Designing a minibinder against a BlaI/MecI/CopY family regulator

The target was a BlaI/MecI/CopY family transcriptional regulator from Thermoleophilia.

Target sequence: MPQERLPELHELEREVMSEVWSRGESTVREVLDGLNARAEKTRAYTTVMTVMSRLAEKDLLVRRRSGKTDHYTAALSRADYHERRAAGEVADLIDEYGDKVLVHFARSIQQLDPERRRELRRLAGKKPKS

Starting binder sequence: MSEEESRVFEKFLKEILEELKSGKEDPQEVAAIGIHNIFLALFVVNRSGGGKLSPELEKAADDLIEELEKKVKKPKLKKALNFAKELLDLIRS

Structure prediction before any mutation:
């Protein structure tokens, strides 16, 4: 089954996603306040708003309007996002460095429990293109 | 992650580090193997429902990452390495 590659997050995008993952459903104001509470530099409202809109366009946030305010939730949990990103990186490494990476993968999983081996084989896939 | 699984990954990360330092093989290929094994270890920790990295595995990963930063040149490997570092930070924080 082909797996869509999740996008890499740039620095501010990571900070925004981290805030939403920690808070749950969030407005732009709530994210802004959280980021500025910890930052050496304050971020502008419009900058955070633009990033959150772009993350929604990338299907990493889900926008929901309640009254006149947009609320955002993460489309994936922190664990699911990072797991899928890691799977993409594993696939890319196998695709580019083939035989040597795959040999080490096979050796590594052979020392693990059978259920773990099956999970990791699914991560590698039978046809690891794209 | 079980203690047994943790020791398996620790052993492999240490072996890869020594290979990388030896200079006997193509450092970009060794780096790809190293980054791949870091992802596997972190994937297993993450799938364990918030299991902790053992101090030994964490150190082995940190040591390997330090050497990888010196040796990696290929852009795709740099990108993968940066993401591996991000995952490690998230798991241990």

All structures and binding effects described here were computed, and none was measured.

1. The first candidate carried Phe43Arg, in binder helix 2, where the phenylalanine had rested against target Glu83, Leu120 and Leu123. What the edit did was boost predicted binding, and this candidate became the parent sequence. Arginine formed a salt bridge with target Glu83, hydrogen-bonded to the Leu123 backbone and lay along Ala86 and Ala87. It probably suited this mixed site because it has both a nonpolar stem and a charged tip.

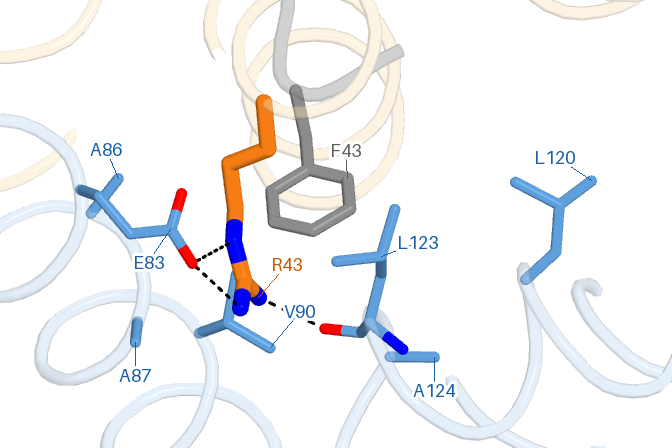
Phe43Arg near target Glu83, Ala86, Ala87 and Leu123, with the old side chain gray, the new one orange and target residues blue. Dashes in these pictures mark polar contacts in a single prediction; the text follows the consensus of the predictions, so the two can differ.

2. Phe12Val shrank a helix 1 residue that touched target Ser108. Owing to this edit, the modelled complex weakened, and the parent sequence was kept. Valine still reached Ser108, so the contacts did not explain the loss.

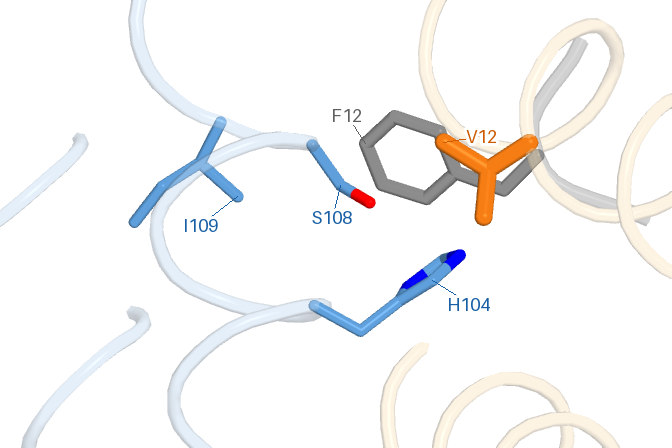
Phe12Val beside target His104, Ser108 and Ile109.

3. Ile33Leu/Asn37Trp/Arg43Phe altered helix 2. Binder Ile33 had touched target Lys100, Val101 and His104, Asn37 had grazed His104, and Arg43 had paired with Glu83. Predicted recognition of the target was far poorer, and the edits were dropped. The binder could not be placed reliably, so no new contacts could be read. Undoing the arginine probably contributed, though the other edits may have added to the damage.

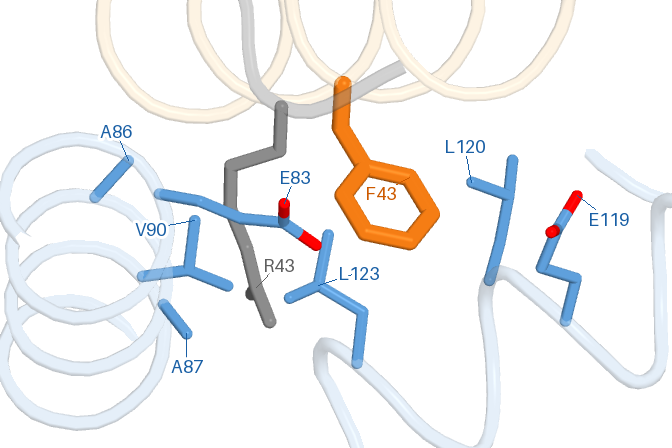
Arg43Phe among target Glu83, Ala86, Leu120 and Leu123.

4. Ser2Phe changed a loop residue near the binder's N-terminus that only brushed target Arg116. Predicted binding deteriorated sharply against the parent sequence, which was retained. The phenylalanine found no stable partner, while binder Leu40 lost target Leu123 and binder Asn46 lost its hydrogen bond to the Ala79 backbone. The edit may have acted indirectly, by shifting how the binder sat.

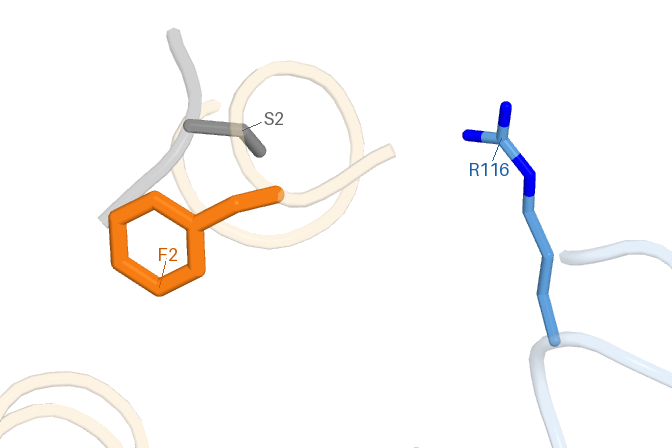
Ser2Phe shown with target Arg116.

5. Phe83Leu replaced a helix 4 ring that lay across target His82, Arg85 and Ala86. Its effect was to reduce predicted binding, and it was not kept. Leucine touched target Arg85 and Glu89 but left His82 and Ala86, and binder Leu90 came away from target Arg78 and His82. The broad ring probably helped to seat this part of helix 4.

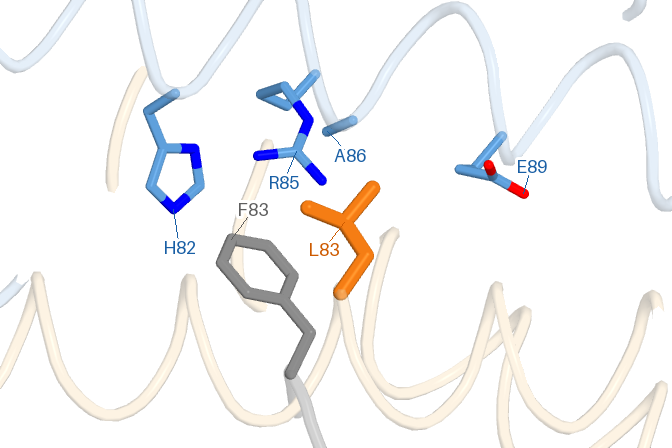
Phe83Leu facing target His82, Arg85, Ala86 and Glu89.

6. Ile33Val/Ala80Leu shortened the helix 2 residue against target Lys100, Val101 and His104, and enlarged a helix 4 residue that scarcely reached Glu89. With these edits the computed complex weakened greatly, so the parent sequence stood. Val33 kept the same partners, and Leu80 met target Glu89 and Leu93, while binder Phe39 and Ile35 lost their respective contacts with them. Leucine may have crowded helix 2, but neither edit was tested alone.

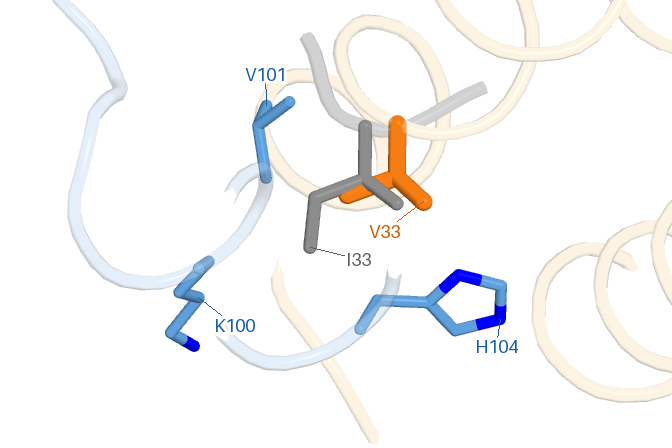
Ile33Val beside target Lys100, Val101 and His104.

7. Lys79Asn removed a helix 4 charge that formed a salt bridge with target Glu8. Recognition was predicted to be poorer, and the lysine stayed. Asparagine made no lasting contact with the target, presumably because a short, neutral side chain could not replace the ion pair.

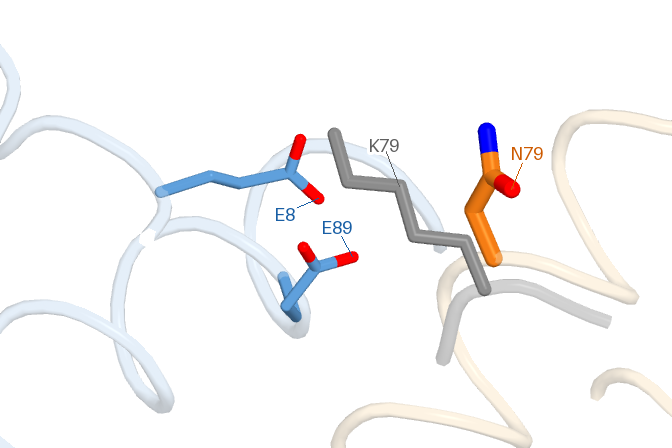
Lys79Asn with target Glu8 and Glu89.

8. In Val8Phe/Leu40Trp/Glu86Gln, the valine had touched target Leu112, the leucine had sat against Phe105, Leu123 and Ala124, and the glutamate had paired with Arg14. Expected binding fell far below that of the parent sequence, and the candidate was set aside. Phe8 spread over target Ser108, Gln111 and Leu112, and Gln86 lacked the salt bridge. Trp40 kept target Phe105 but traded Leu123 and Ala124 for Ser108, Ile109 and Leu120. Tryptophan may have been too bulky for the original site, although its share of the loss was not isolated.

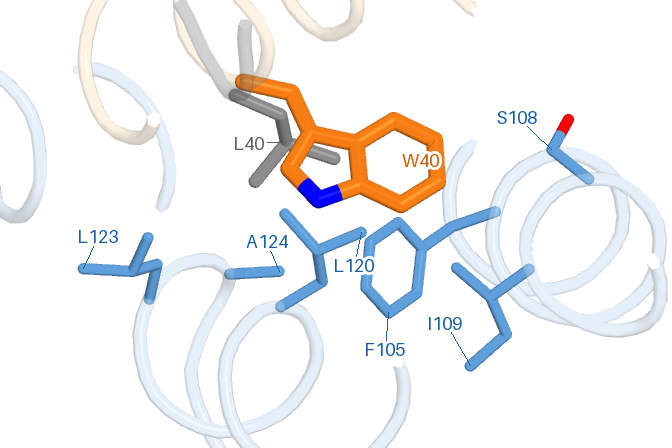
Leu40Trp among target Phe105, Ile109, Leu120 and Leu123.

9. Phe39Leu/Leu40Ile changed neighbours in helix 2. The phenylalanine had covered target Ala86, Glu89 and Val90, and the leucine Phe105, Leu123 and Ala124. Together the edits boosted predicted binding greatly, giving a new parent sequence. Leu39 retained Glu89 and Val90, and Ile40 kept its predecessor's partners. Elsewhere, binder Phe9 reached target Phe105 and binder Lys79 gained a salt bridge with Glu89. The reshaped pair may have let the helices settle more snugly, but neither edit could be credited alone.

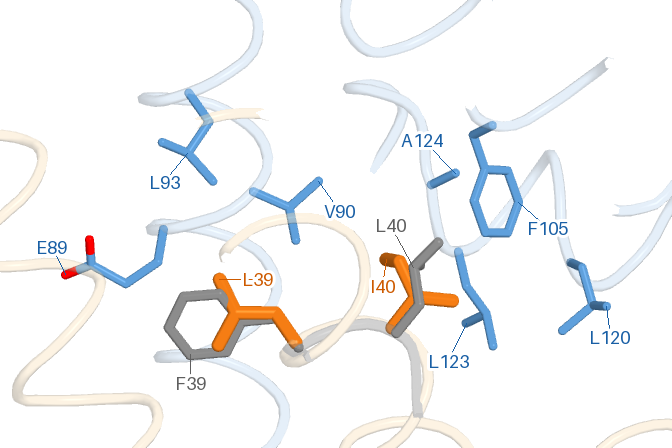
Phe39Leu/Leu40Ile against target Glu89, Val90, Phe105, Leu123 and Ala124.

10. Glu5Ala/Phe12Gln/Val44Tyr replaced a glutamate that touched target Leu112 and paired with Arg116, a phenylalanine against His104 and Ser108, and a valine in slight contact with Arg116, Leu120 and Leu123. The modelled complex stayed about as strong as before, and the parent sequence was kept. Ala5 lost the salt bridge and Gln12 still met Ser108, while Tyr44 hydrogen-bonded to target Arg116 and lay against Glu119, Leu120 and Leu123. Gains and losses may have cancelled.

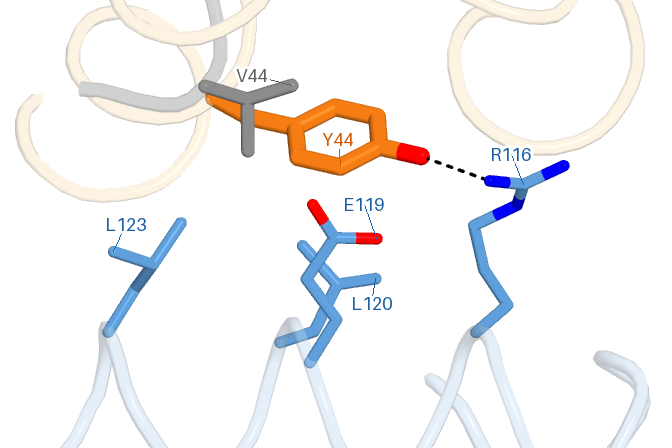
Val44Tyr near target Arg116, Glu119, Leu120 and Leu123.

11. Ile40Phe put a ring where isoleucine had met target Phe105, Leu123 and Ala124. In this candidate predicted recognition was poorer, so isoleucine remained. Phenylalanine kept those partners and added Leu120, but binder Phe9, His36 and Leu39 lost contact with target Phe105, Ala124 and Glu89, respectively. Consistent with the tryptophan candidate, this suggested that aromatic bulk here disturbed the surrounding fit.

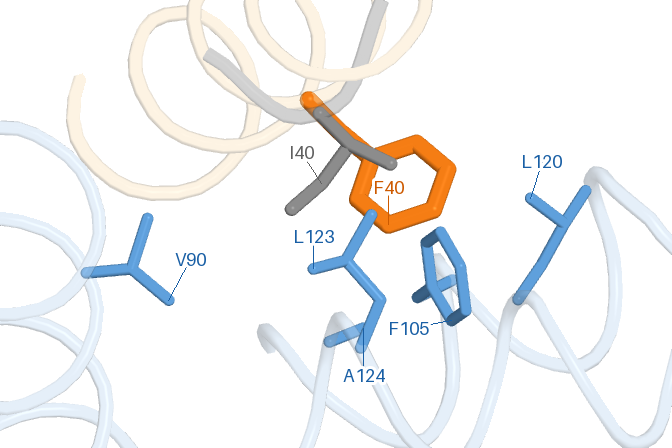
Ile40Phe among target Phe105, Leu120, Leu123 and Ala124.

12. Lys79Arg/Leu87Phe/Leu90Tyr altered helix 4. The lysine had touched target Glu8 and paired with Glu89 and Asp92, close to the like charge of Arg85. Both leucines had met target His82, and Leu90 also Arg78. Predicted binding improved, and this candidate became the parent sequence. Arg79 kept the salt bridges and now lay near target Arg5 instead of Arg85. Phe87 added target Ala86, and Tyr90 added Ala79, with a hydrogen bond to its backbone. Fuller coverage of this target helix plausibly helped, though the contributions were not separated.

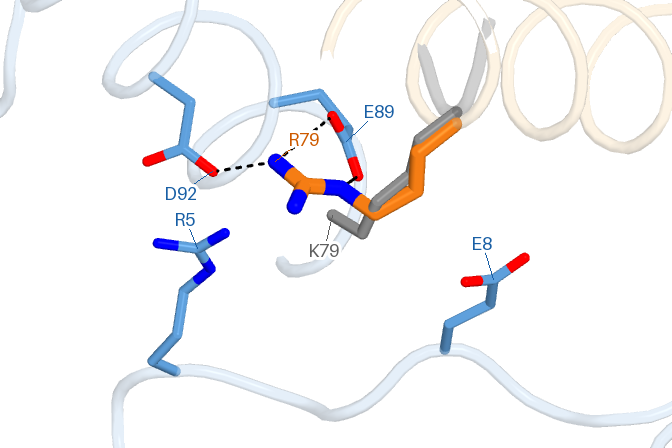
Lys79Arg with target Arg5, Glu8, Glu89 and Asp92.

13. Phe12Asp/His36Phe/Asn37His came next. Binder Phe12 had touched target Ser108, and Asn37 had skimmed His104 and Phe105. Binder His36 had sat among target Val90, Val101, Phe105 and Ala124, hydrogen-bonding to the last one's backbone. The edits left predicted binding about as it was and were not carried forward. Phe36 lost that bond but added target Leu93 and Ile94, while Asp12 and His37 both hydrogen-bonded to Ser108. The exchange of interactions appeared to be roughly even.

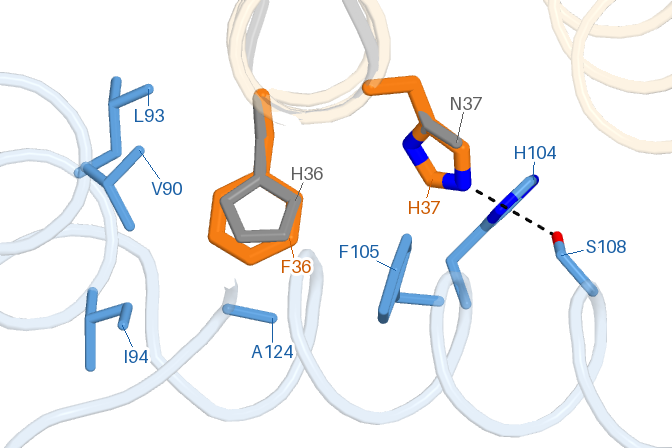
His36Phe/Asn37His near target Val90, Leu93, Phe105, Ser108 and Ala124.

14. Glu4Ile/Glu29Gln/Glu86Ile removed three binder charges. Glu4 had touched target Leu112, Glu29 had met Tyr97 and paired with Lys100, and Glu86 had lain against Arg14. The computed complex remained about as stable, and the parent sequence stood. Ile4 only brushed Leu112, while Gln29 and Ile86 kept their partners, minus the Lys100 salt bridge. These charges probably contributed little in sum.

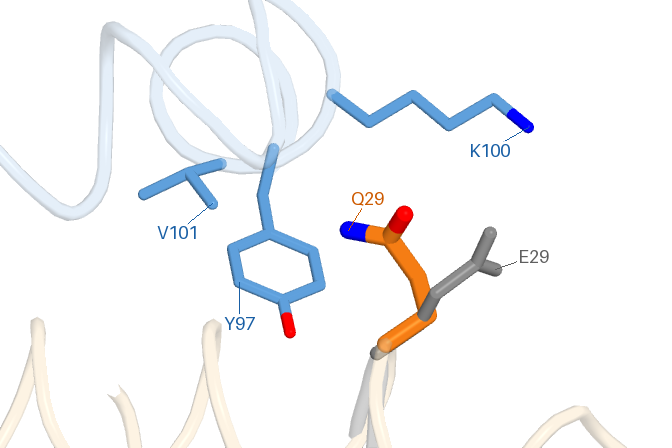
Glu29Gln beside target Tyr97, Lys100 and Val101.

15. Glu4Tyr/Arg43Val/Arg79His replaced the glutamate against target Leu112, the arginine bonded to Glu83 and Leu123, and the arginine paired with Glu89 and Asp92. Modelled recognition was poorer, and the edits were discarded. Tyr4 hydrogen-bonded to the backbone of target Gln111, but Val43 retained only Leu123 and His79 hardly reached Glu8. The lost salt bridges were a likely cause, in line with the earlier single edits at positions 43 and 79.

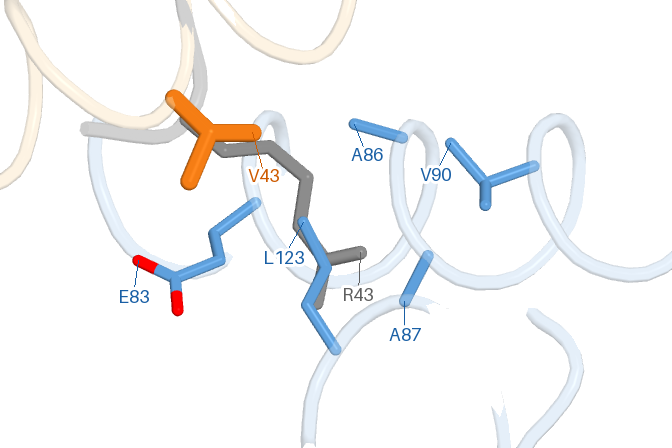
Arg43Val among target Glu83, Ala86, Ala87 and Leu123.

16. Glu5Asp shortened a helix 1 side chain that touched target Leu112 and paired with Arg116. Predicted binding held steady against the parent sequence, which was retained. Aspartate lost Leu112 but preserved the salt bridge, suggesting that the extra length mattered little.

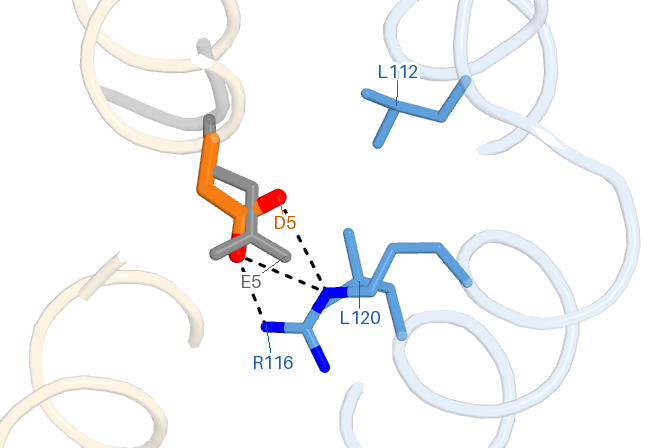
Glu5Asp near target Leu112, Arg116 and Leu120.

The best design overall was candidate 12, which had accumulated Phe39Leu/Leu40Ile/Phe43Arg/Lys79Arg/Leu87Phe/Leu90Tyr. It was predicted to bind far better than the starting binder, and its interface was modelled with confidence.

Final binder sequence: MSEEESRVFEKFLKEILEELKSGKEDPQEVAAIGIHNILIALRVVNRSGGGKLSPELEKAADDLIEELEKKVKKPKLKRALNFAKEFLDYIRS

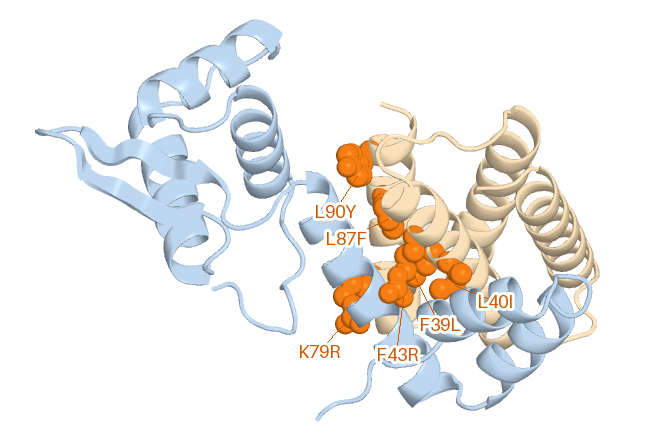
The whole final complex, with the target pale blue, the binder pale orange and side chains that differ from the start as orange spheres.

The predictions favored an interface carried mainly by binder helices 2 and 4. On helix 2, they preferred the aliphatic pair Leu39 and Ile40 against target Val90, Phe105, Leu123 and Ala124, with Arg43 reaching both Glu83 and the Leu123 backbone. On helix 4, they favored a long, positive side chain at 79, facing target Glu8, Glu89 and Asp92, and phenylalanine at 83, across His82 and Ala86. Aromatic residues at 87 and 90 were favored as a group with Arg79. Binder positions 4, 5, 29, 36, 44 and 86 tolerated some change, mostly in combined edits.

The predictions argued against an aromatic ring at binder position 40, phenylalanine at 2, valine at 12, leucine at 83, the Ile33Val/Ala80Leu pair, and loss of the positive charge at 43 or 79. A larger side chain that reached more of the target was not reliably better, particularly when its neighbours lost their own contacts.